# Reshaping a minibinder's interface with ARMC9

The target was an ARMC9 CTLH-like domain-containing protein from Deuterostomia, possibly a single domain of it.

Target sequence: MTSAVERTDDLVKEYLTFRGFTNTLKHFEADIKADKEKGFRVDRIVEQLLQFIQSYDLNGLLDYWGYLERRLFSRLEDVYRPTVNKLKTSLFRYYLVCTIQSSRTDKAHDFFQKQAPELQNQAEWKEWFALPFLPAPDVNPTFSTYFSRQWADTFTVSLHNFLSVLFQCMHILSGNSKL

Starting minibinder, 71 residues: MTKEERRERFIKVSKEFLSKKDAGTLTEEDIKRIIRELLKFVFDANNDDDDMIQLAFKYLRQLIEEYYRLQ

Backbone model:
């Protein structure tokens, strides 16, 4: 509900008030208002996800996304779960494309070995199981969009914007209810 | 909710936001309520209106800015 940072900031404000440090309090409150810490933390989250992808660390990626699901996305009402799952799908597709673009098709095979129980019954993943076997997926009409730099940049920006807006709205709505 | 109902509600909420912002009458309670409405619009699993979703994110960013301006 109230984050440790928010609780700590409140305690600092109370201390500054107690000590009569009114100029310091004014500047601290102004810094908090101007602070894009939620955006900074979101930048760190996106950077970590991309680092797992760029190093082909599937276990790290799955563990970290699971952490985000437990700590952030679990606060969302169930009605939002399909949208989070769509984002997860795009993240996994980006991982696969990066492995193939870097000639690490072994990592794409490893992905499907680990994820097949979850993905094999999902229609949106059916064609993707063939991806590691395709000789030129970047010109295949089904996949070519995902291999473009435009798609990768758009996904990265969308991920950042989604998390930034979600995180900030959760802070603003601090009435202790799910979004 | 049907596509038409979702669109109508989005337009109504968006007009309220823009009107109150321009008039300088936007309250913290208005901001929170409108944020809740826009989040429901954006995260509705049946919503495939990408242009309106993009516009809703734009308004959400503006509402976040207005909230912190009032603090």
């Amino acid at each position: 509900m109230t984050s440790a940072v928010e609780r700590t900031d409140d305690l600092v404000k109370e201390y500054l008030t107690f000590r009569g440090f009114t100029n310091t309090l004014k500047h601290f409150e102004a810094d908090i208002k101007a602070d894009k810490e939620k955006g900074f933390r979101v930048d760190r989250i996106v950077e970590q996800l991309l680092q797992f992808i760029q190093s082909y660390d599937l276990n790290g990626l799955l563990d970290y996304w699971g952490y985000l699901e437990r700590r952030l996305f679990s606060r969302l009402e169930d009605v939002y779960r399909p949208t989070v799952n769509k984002l997860k799908t795009s993240l996994f597709r980006y991982y696969l494309v990066c492995t193939i673009q870097s000639s690490r098709t072994d990592k794409a095979h490893d992905f499907f070995q680990k994820q097949a129980p979850e993905l094999q019954n999902q229609a949106e993943w059916k064609e993707w199981f063939a991806l590691p076997f395709l000789p030129a997926p970047d010109v295949n009409p089904t996949f070519s969009t995902y291999f473009s730099r435009q798609w990768a940049d758009t996904f990265t920006v969308s991920l950042h914007n989604f998390l930034s807006v979600l995180f900030q709205c959760m802070h603003i709505l601090s009435g202790n209810s799910k979004l | 909710m049907t596509k038409e109902e979702r669109r109508e509600r989005f337009i109504k909420v968006s007009k309220e936001f823009l009107s109150k912002k321009d008039a300088g009458t936007l309250t913290e309670e208005d901001i929170k309520r409108i944020i809740r409405e826009l989040l429901k619009f954006v995260f509705d699993a049946n919503n495939d209106d990408d242009d309106m979703i993009q516009l809703a994110f734009k308004y959400l960013r503006q509402l976040i800015e207005e909230y912190y301006r009032l603090q």

The site was a largely hydrophobic, helical surface, with target Tyr80 and Thr83 on one side and Phe162, Val165, Cys169, Ile172 and Leu173 on the other. The binder met it with its second and third helices.

All structures were predicted, and each verdict on binding was computed from the modelled interface rather than measured. Every mutant was built on, and compared with, the best design so far, called the template.

## Around target Ile172

The first mutant combined K32M and Q71F. Binder Lys32, in helix 2, had rested against target Ile172 and Leu173, while the terminal Gln71 had no consistent partner. Predicted affinity fell. The mutant could not be placed reliably on the target, so its contacts offered no explanation, and neither substitution could be singled out.

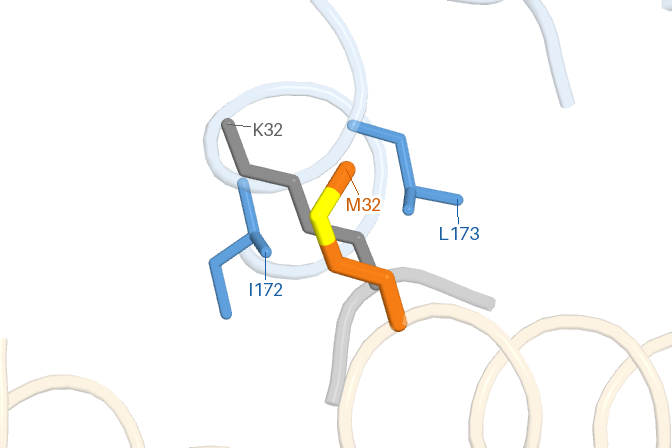
K32M beside target Ile172 and Leu173, with the old side chain gray, the new one orange and target residues blue. Throughout, dashed lines are the polar contacts of just the one model drawn; the description keeps to bonds found in a majority of the models.

I35V removed a methyl group from binder Ile35, which lay in helix 2 against target Cys169, Ile172 and Leu173. This was predicted to be harmful, and the binding geometry became uncertain. The starting arrangement may have depended on isoleucine's extra reach.

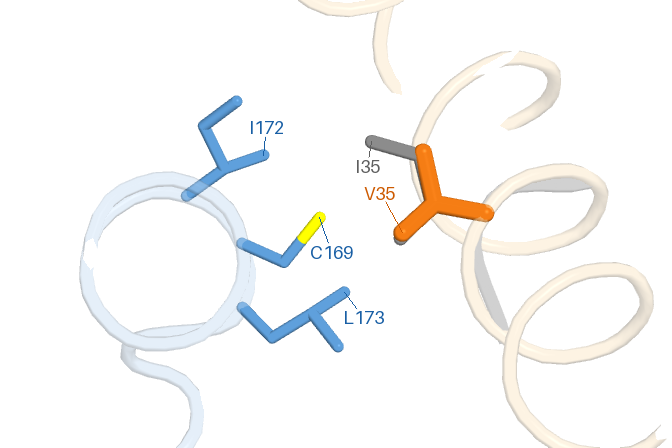
I35V laid onto the template's pose, near target Cys169, Ile172 and Leu173.

In helix 3, Y68N and R69Y came together. Binder Tyr68 had grazed target Lys38, Gln168, His171 and Ile172, and Arg69 had made no lasting contact. The pair was predicted to be harmless but no improvement, so the template stayed. Asn68 only brushed target Gln168 and Tyr69 found no partner, suggesting that both positions were peripheral.

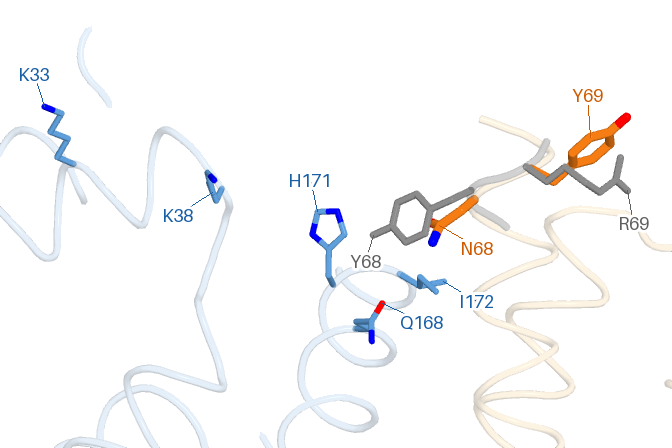
Y68N and R69Y with target Lys33, Lys38, Gln168, His171 and Ile172.

## Along target Val165 and Cys169

F57M replaced a helix 3 phenylalanine that had leaned on target Val165. Predicted affinity rose, and the mutant became the template. Met57 kept that contact and also reached target Phe162, perhaps because a flexible hydrophobic chain could follow the surface better than a rigid ring.

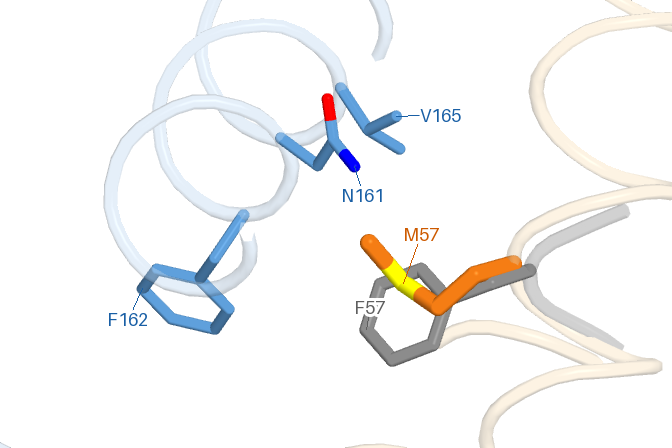
F57M beside target Asn161, Phe162 and Val165.

I35V and I64V shortened side chains on both contacting helices. Binder Ile35 had touched target Cys169, Ile172 and Leu173, and binder Ile64 had covered Val165, Gln168, Cys169 and Ile172. Predicted affinity fell steeply, and no dependable arrangement emerged. Trimming both residues may have left their shared hydrophobic patch underfilled.

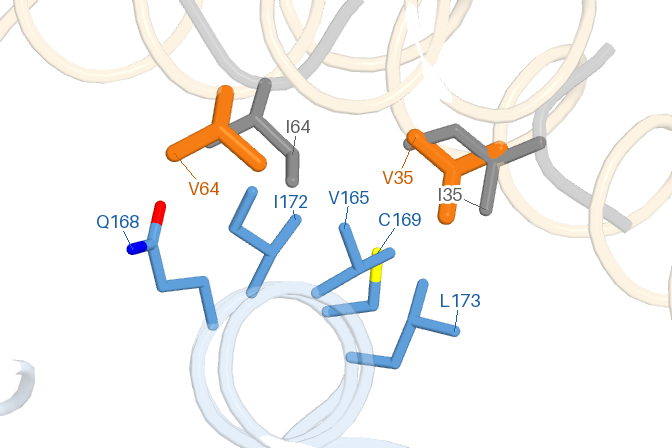
I64V and I35V with target Val165, Gln168, Cys169, Ile172 and Leu173.

## Helix 2, between target Tyr80 and Leu173

L39A and K40L altered neighbours in helix 2. Binder Leu39 had only skimmed target Tyr80, Cys169 and Leu173 in this template, and Lys40 had just reached Tyr80. Predicted affinity rose sharply, and both substitutions were carried forward.

Ala39 sat against target Leu173, and Leu40 against target Val79 and Tyr80. The binder also moved: its Arg36 met target Ile172 and hydrogen-bonded to that residue's backbone, and its Phe43 gained target Val165. Binder Lys32 and Ile35 left target Leu173, and Ala45 left target Pro82. Alanine plausibly made room for the shift while leucine offered a better nonpolar partner than lysine, though their contributions were not separated.

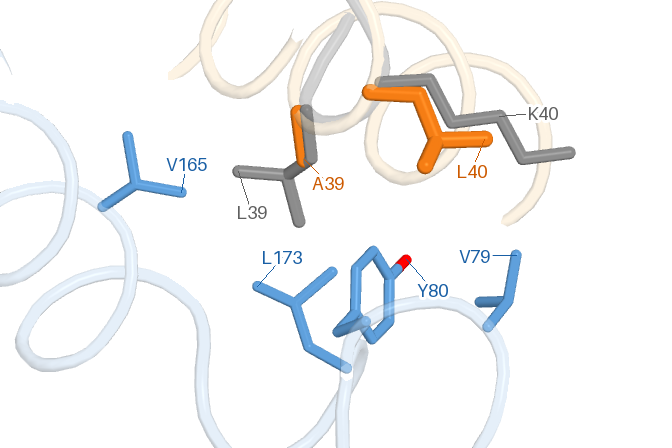
L39A and K40L, with the old binder laid onto the new pose, near target Val79, Tyr80, Val165 and Leu173.

I35V was next paired with Y68E. Binder Ile35 now lay against target Cys169 and Ile172, while Tyr68 brushed target His171. The combination was predicted to be helpful and entered the template. Val35 held the same partners, and Glu68 had no stable contact. Elsewhere, binder Leu60 gained target Cys169, and Arg36 no longer nestled against target Ile172. The shifted binder may have accommodated valine better than before, or the gain may have come from Glu68.

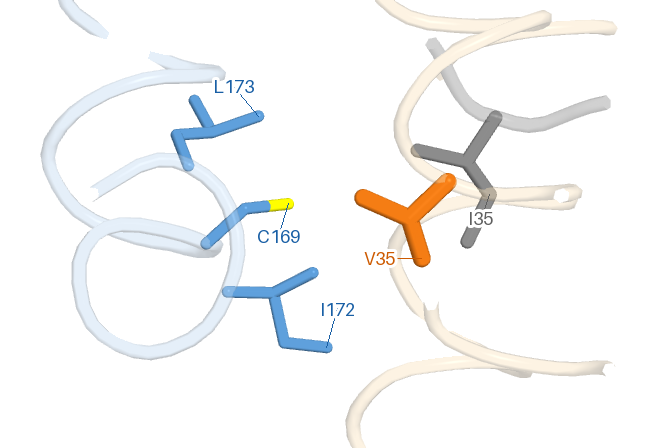
I35V beside target Cys169, Ile172 and Leu173.

A39L restored the helix 2 leucine, alongside A45R in the following loop. In this template, binder Ala39 had lightly touched target Tyr80, Val165 and Leu173, and Ala45 had rested on target Lys86. The pair was predicted to be very harmful.

Leu39 met target Tyr80 and Cys169, Arg45 met target Pro82, and the binder shifted. Despite gains, including a hydrogen bond from its Phe43 backbone to target Thr83, its Lys32 and Val35 lost target Ile172 and its Phe43 lost Val165. Leucine's bulk may have displaced the helix, or arginine may have been repelled by the positive charge of Lys86.

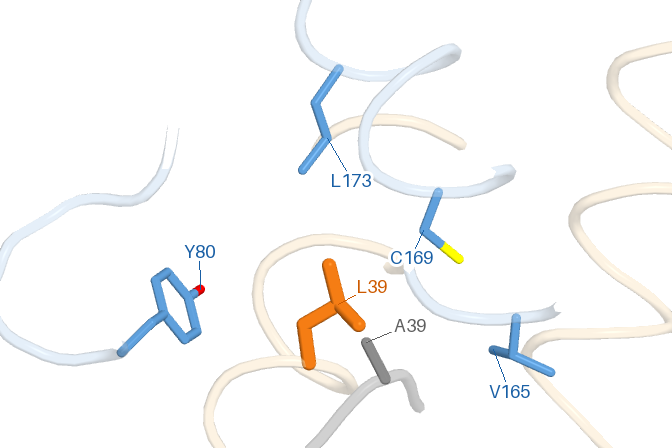
A39L among target Tyr80, Val165, Cys169 and Leu173.

Another mutant carried D22E and V35M. Binder Asp22, in helix 1, had no regular partner, whereas Val35 had touched target Cys169 and Ile172. A large fall in predicted affinity followed. Met35 retained those neighbours and Glu22 stayed outside the interface, but binder Met57 lost a contact with target Asn161 that the template had. Crowding by the longer methionine seemed the likelier cause, although it was not tested alone.

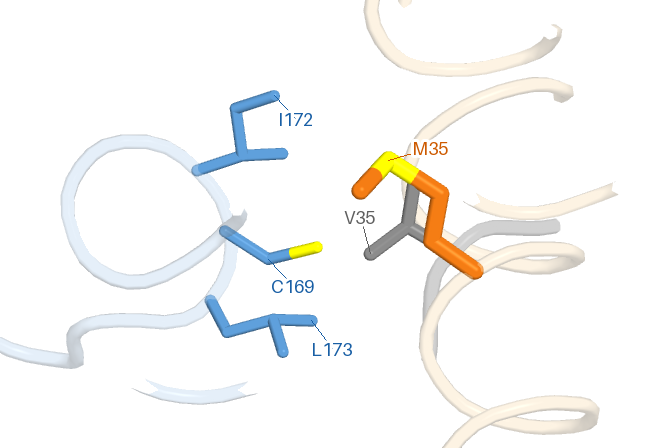
V35M beside target Cys169, Ile172 and Leu173.

## Across the two contacting helices

F43Y and M57H introduced polar groups into helices 2 and 3. Binder Phe43 had sat among target Tyr80, Thr83, Phe162 and Val165, and Met57 against target Asn161 and Val165. The substitutions were predicted to be strongly harmful, leaving no trustworthy model of the complex. Burying a hydroxyl or imidazole without a hydrogen-bond partner is costly, which might have applied to either.

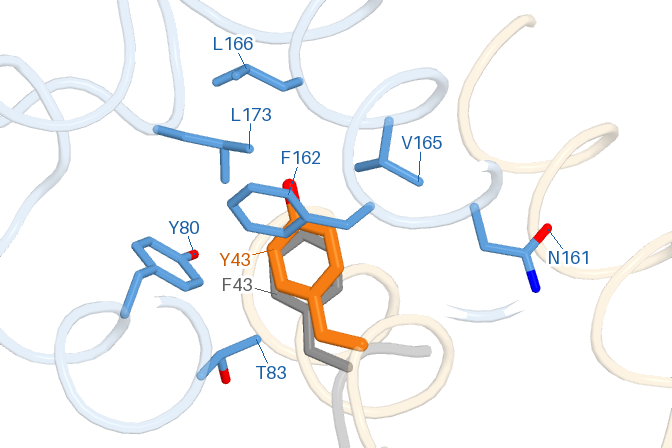
F43Y amid target residues including Tyr80, Thr83, Phe162 and Val165.

V35M was also combined with R61M. Binder Val35 had contacted target Cys169 and Ile172, and Arg61, in helix 3, had lain along target Gln168. Predicted affinity fell far below the template's. With the binder's placement unresolved, crowding at position 35 and the loss of a polar neighbour for Gln168 both remained guesses.

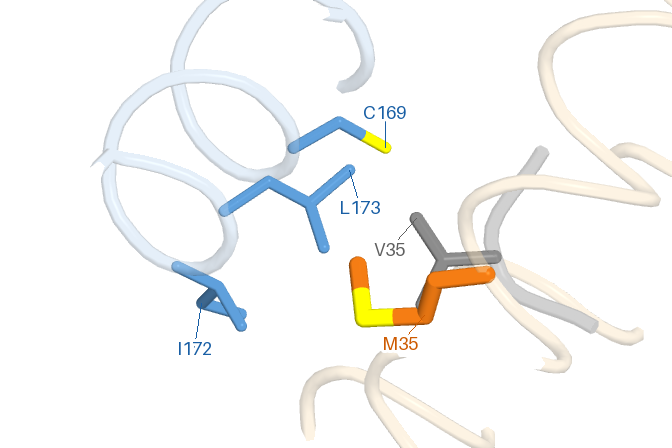
V35M with target Cys169, Ile172 and Leu173.

I53Y enlarged a helix 3 residue that had only grazed target Asn161. On its own, it was predicted to be very harmful. Tyr53 pressed against Asn161 and hydrogen-bonded to it, but binder Leu40, Ala45 and Met57 lost target Val79, Lys86 and Asn161, respectively. Accommodating the ring apparently cost more across the interface than the new bond returned.

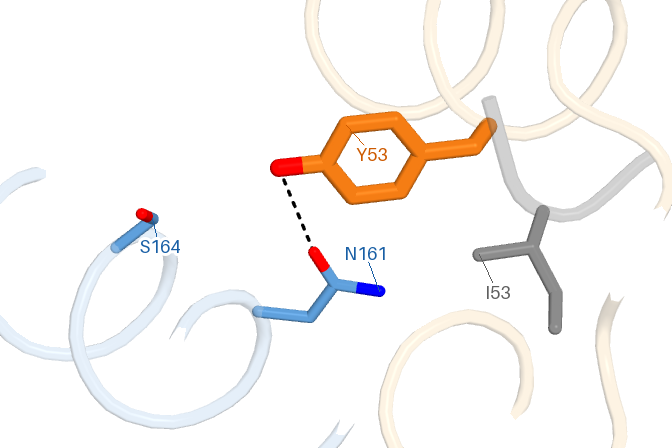
I53Y near target Asn161 and Ser164.

F43V put a small, branched residue where the binder's ring had met target Tyr80, Thr83, Phe162 and Val165. Predicted affinity fell sharply. Val43 kept all those partners and binder Arg36 gained target Glu77, while Met57 lost target Asn161 and Leu60 lost target Val165. Valine probably filled the space less completely, even with the same neighbours.

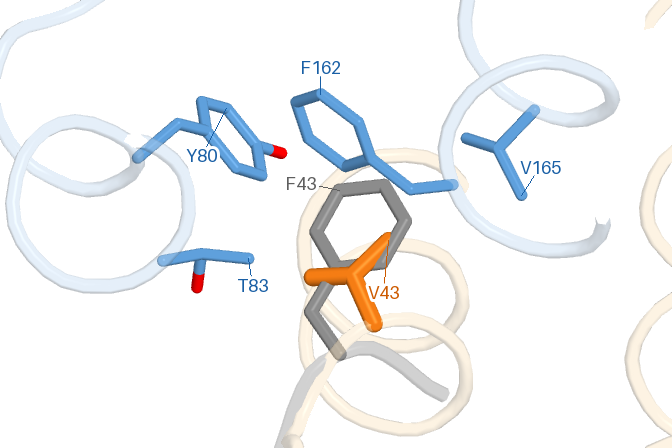
F43V among target Tyr80, Thr83, Phe162 and Val165.

V35L came with M52I. Binder Val35 had rested on target Cys169 and Ile172, while Met52, in helix 3, had no persistent contact. Together they were predicted to be highly harmful. Leu35 additionally reached target Leu173 and Ile52 remained unengaged, but binder Ala45 and Met57 lost target Lys86 and Asn161, respectively. Extra bulk at position 35 may have disturbed the fit, though an effect of M52I could not be excluded.

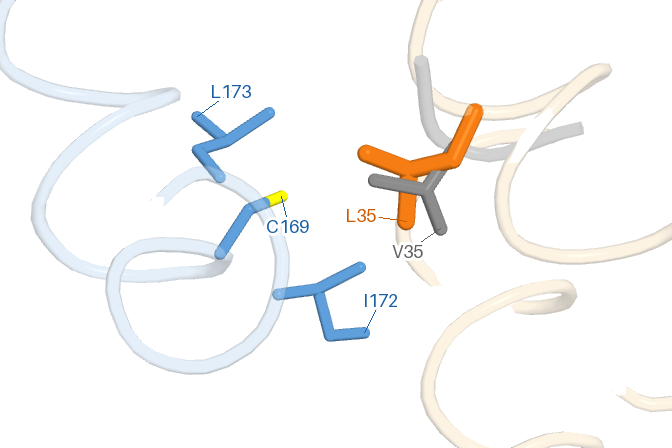
V35L beside target Cys169, Ile172 and Leu173.

## The loop facing target Lys86

F43M and A45W removed one aromatic side chain and added another. Binder Phe43 had touched target Tyr80, Thr83, Phe162 and Val165, and Ala45 had touched target Lys86. Predicted affinity held about level, and the template was retained.

Met43 lost target Thr83, while Trp45 spread over target Lys86, Leu87, Ser90, Thr154, Phe155 and Ser158. Binder Val42 gained target Asn161, Met57 traded Asn161 for Ser164, and Lys32 lost target Ile172. The tryptophan's broad contact may have offset the losses, but neither substitution was tried alone.

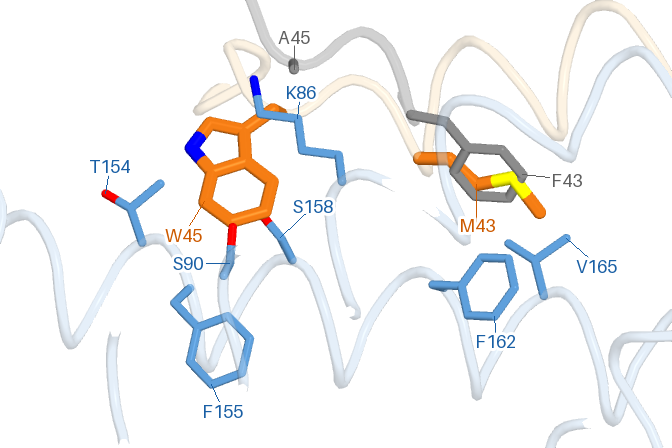
F43M and A45W with target Lys86, Ser90, Thr154, Phe155, Ser158, Phe162 and Val165.

## The whole interface

The best design carried I35V, L39A, K40L, F57M and Y68E. Its interface was modelled with confidence, and its predicted affinity was far above that of the start.

Final sequence: MTKEERRERFIKVSKEFLSKKDAGTLTEEDIKRIVRELALFVFDANNDDDDMIQLAMKYLRQLIEEYERLQ

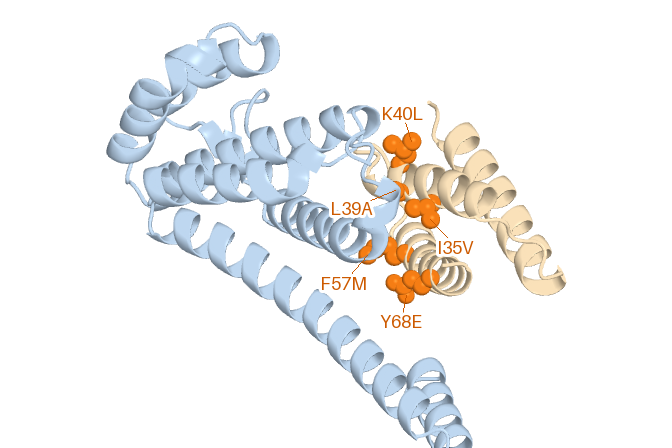
The final complex, with the target pale blue, the binder pale orange and side chains that differ from the start as orange spheres.

The predictions favored a closely fitted hydrophobic face. Binder Phe43 bridged target Tyr80, Thr83, Phe162 and Val165, a role that seemed to need a large nonpolar side chain. Flexible Met57, with aliphatic Leu60 and Ile64, covered the target helix from Asn161 to Ile172. Small Ala39 was favored together with Leu40, which faced target Val79 and Tyr80. Compact Val35 suited target Cys169 and Ile172, but was favored only after the binder had shifted, and alongside Glu68. Binder Lys32, Arg61 and Tyr67 completed the interface, though their individual needs were not established.

The predictions argued against valine at binder position 43 and tyrosine at 53. Less directly, through paired substitutions, they discouraged methionine or leucine at 35, polar groups at 43 and 57, a shorter residue at 64, and Leu39 with Arg45. Overall, they favored preserving the fit of both helices over adding contacts at any one position.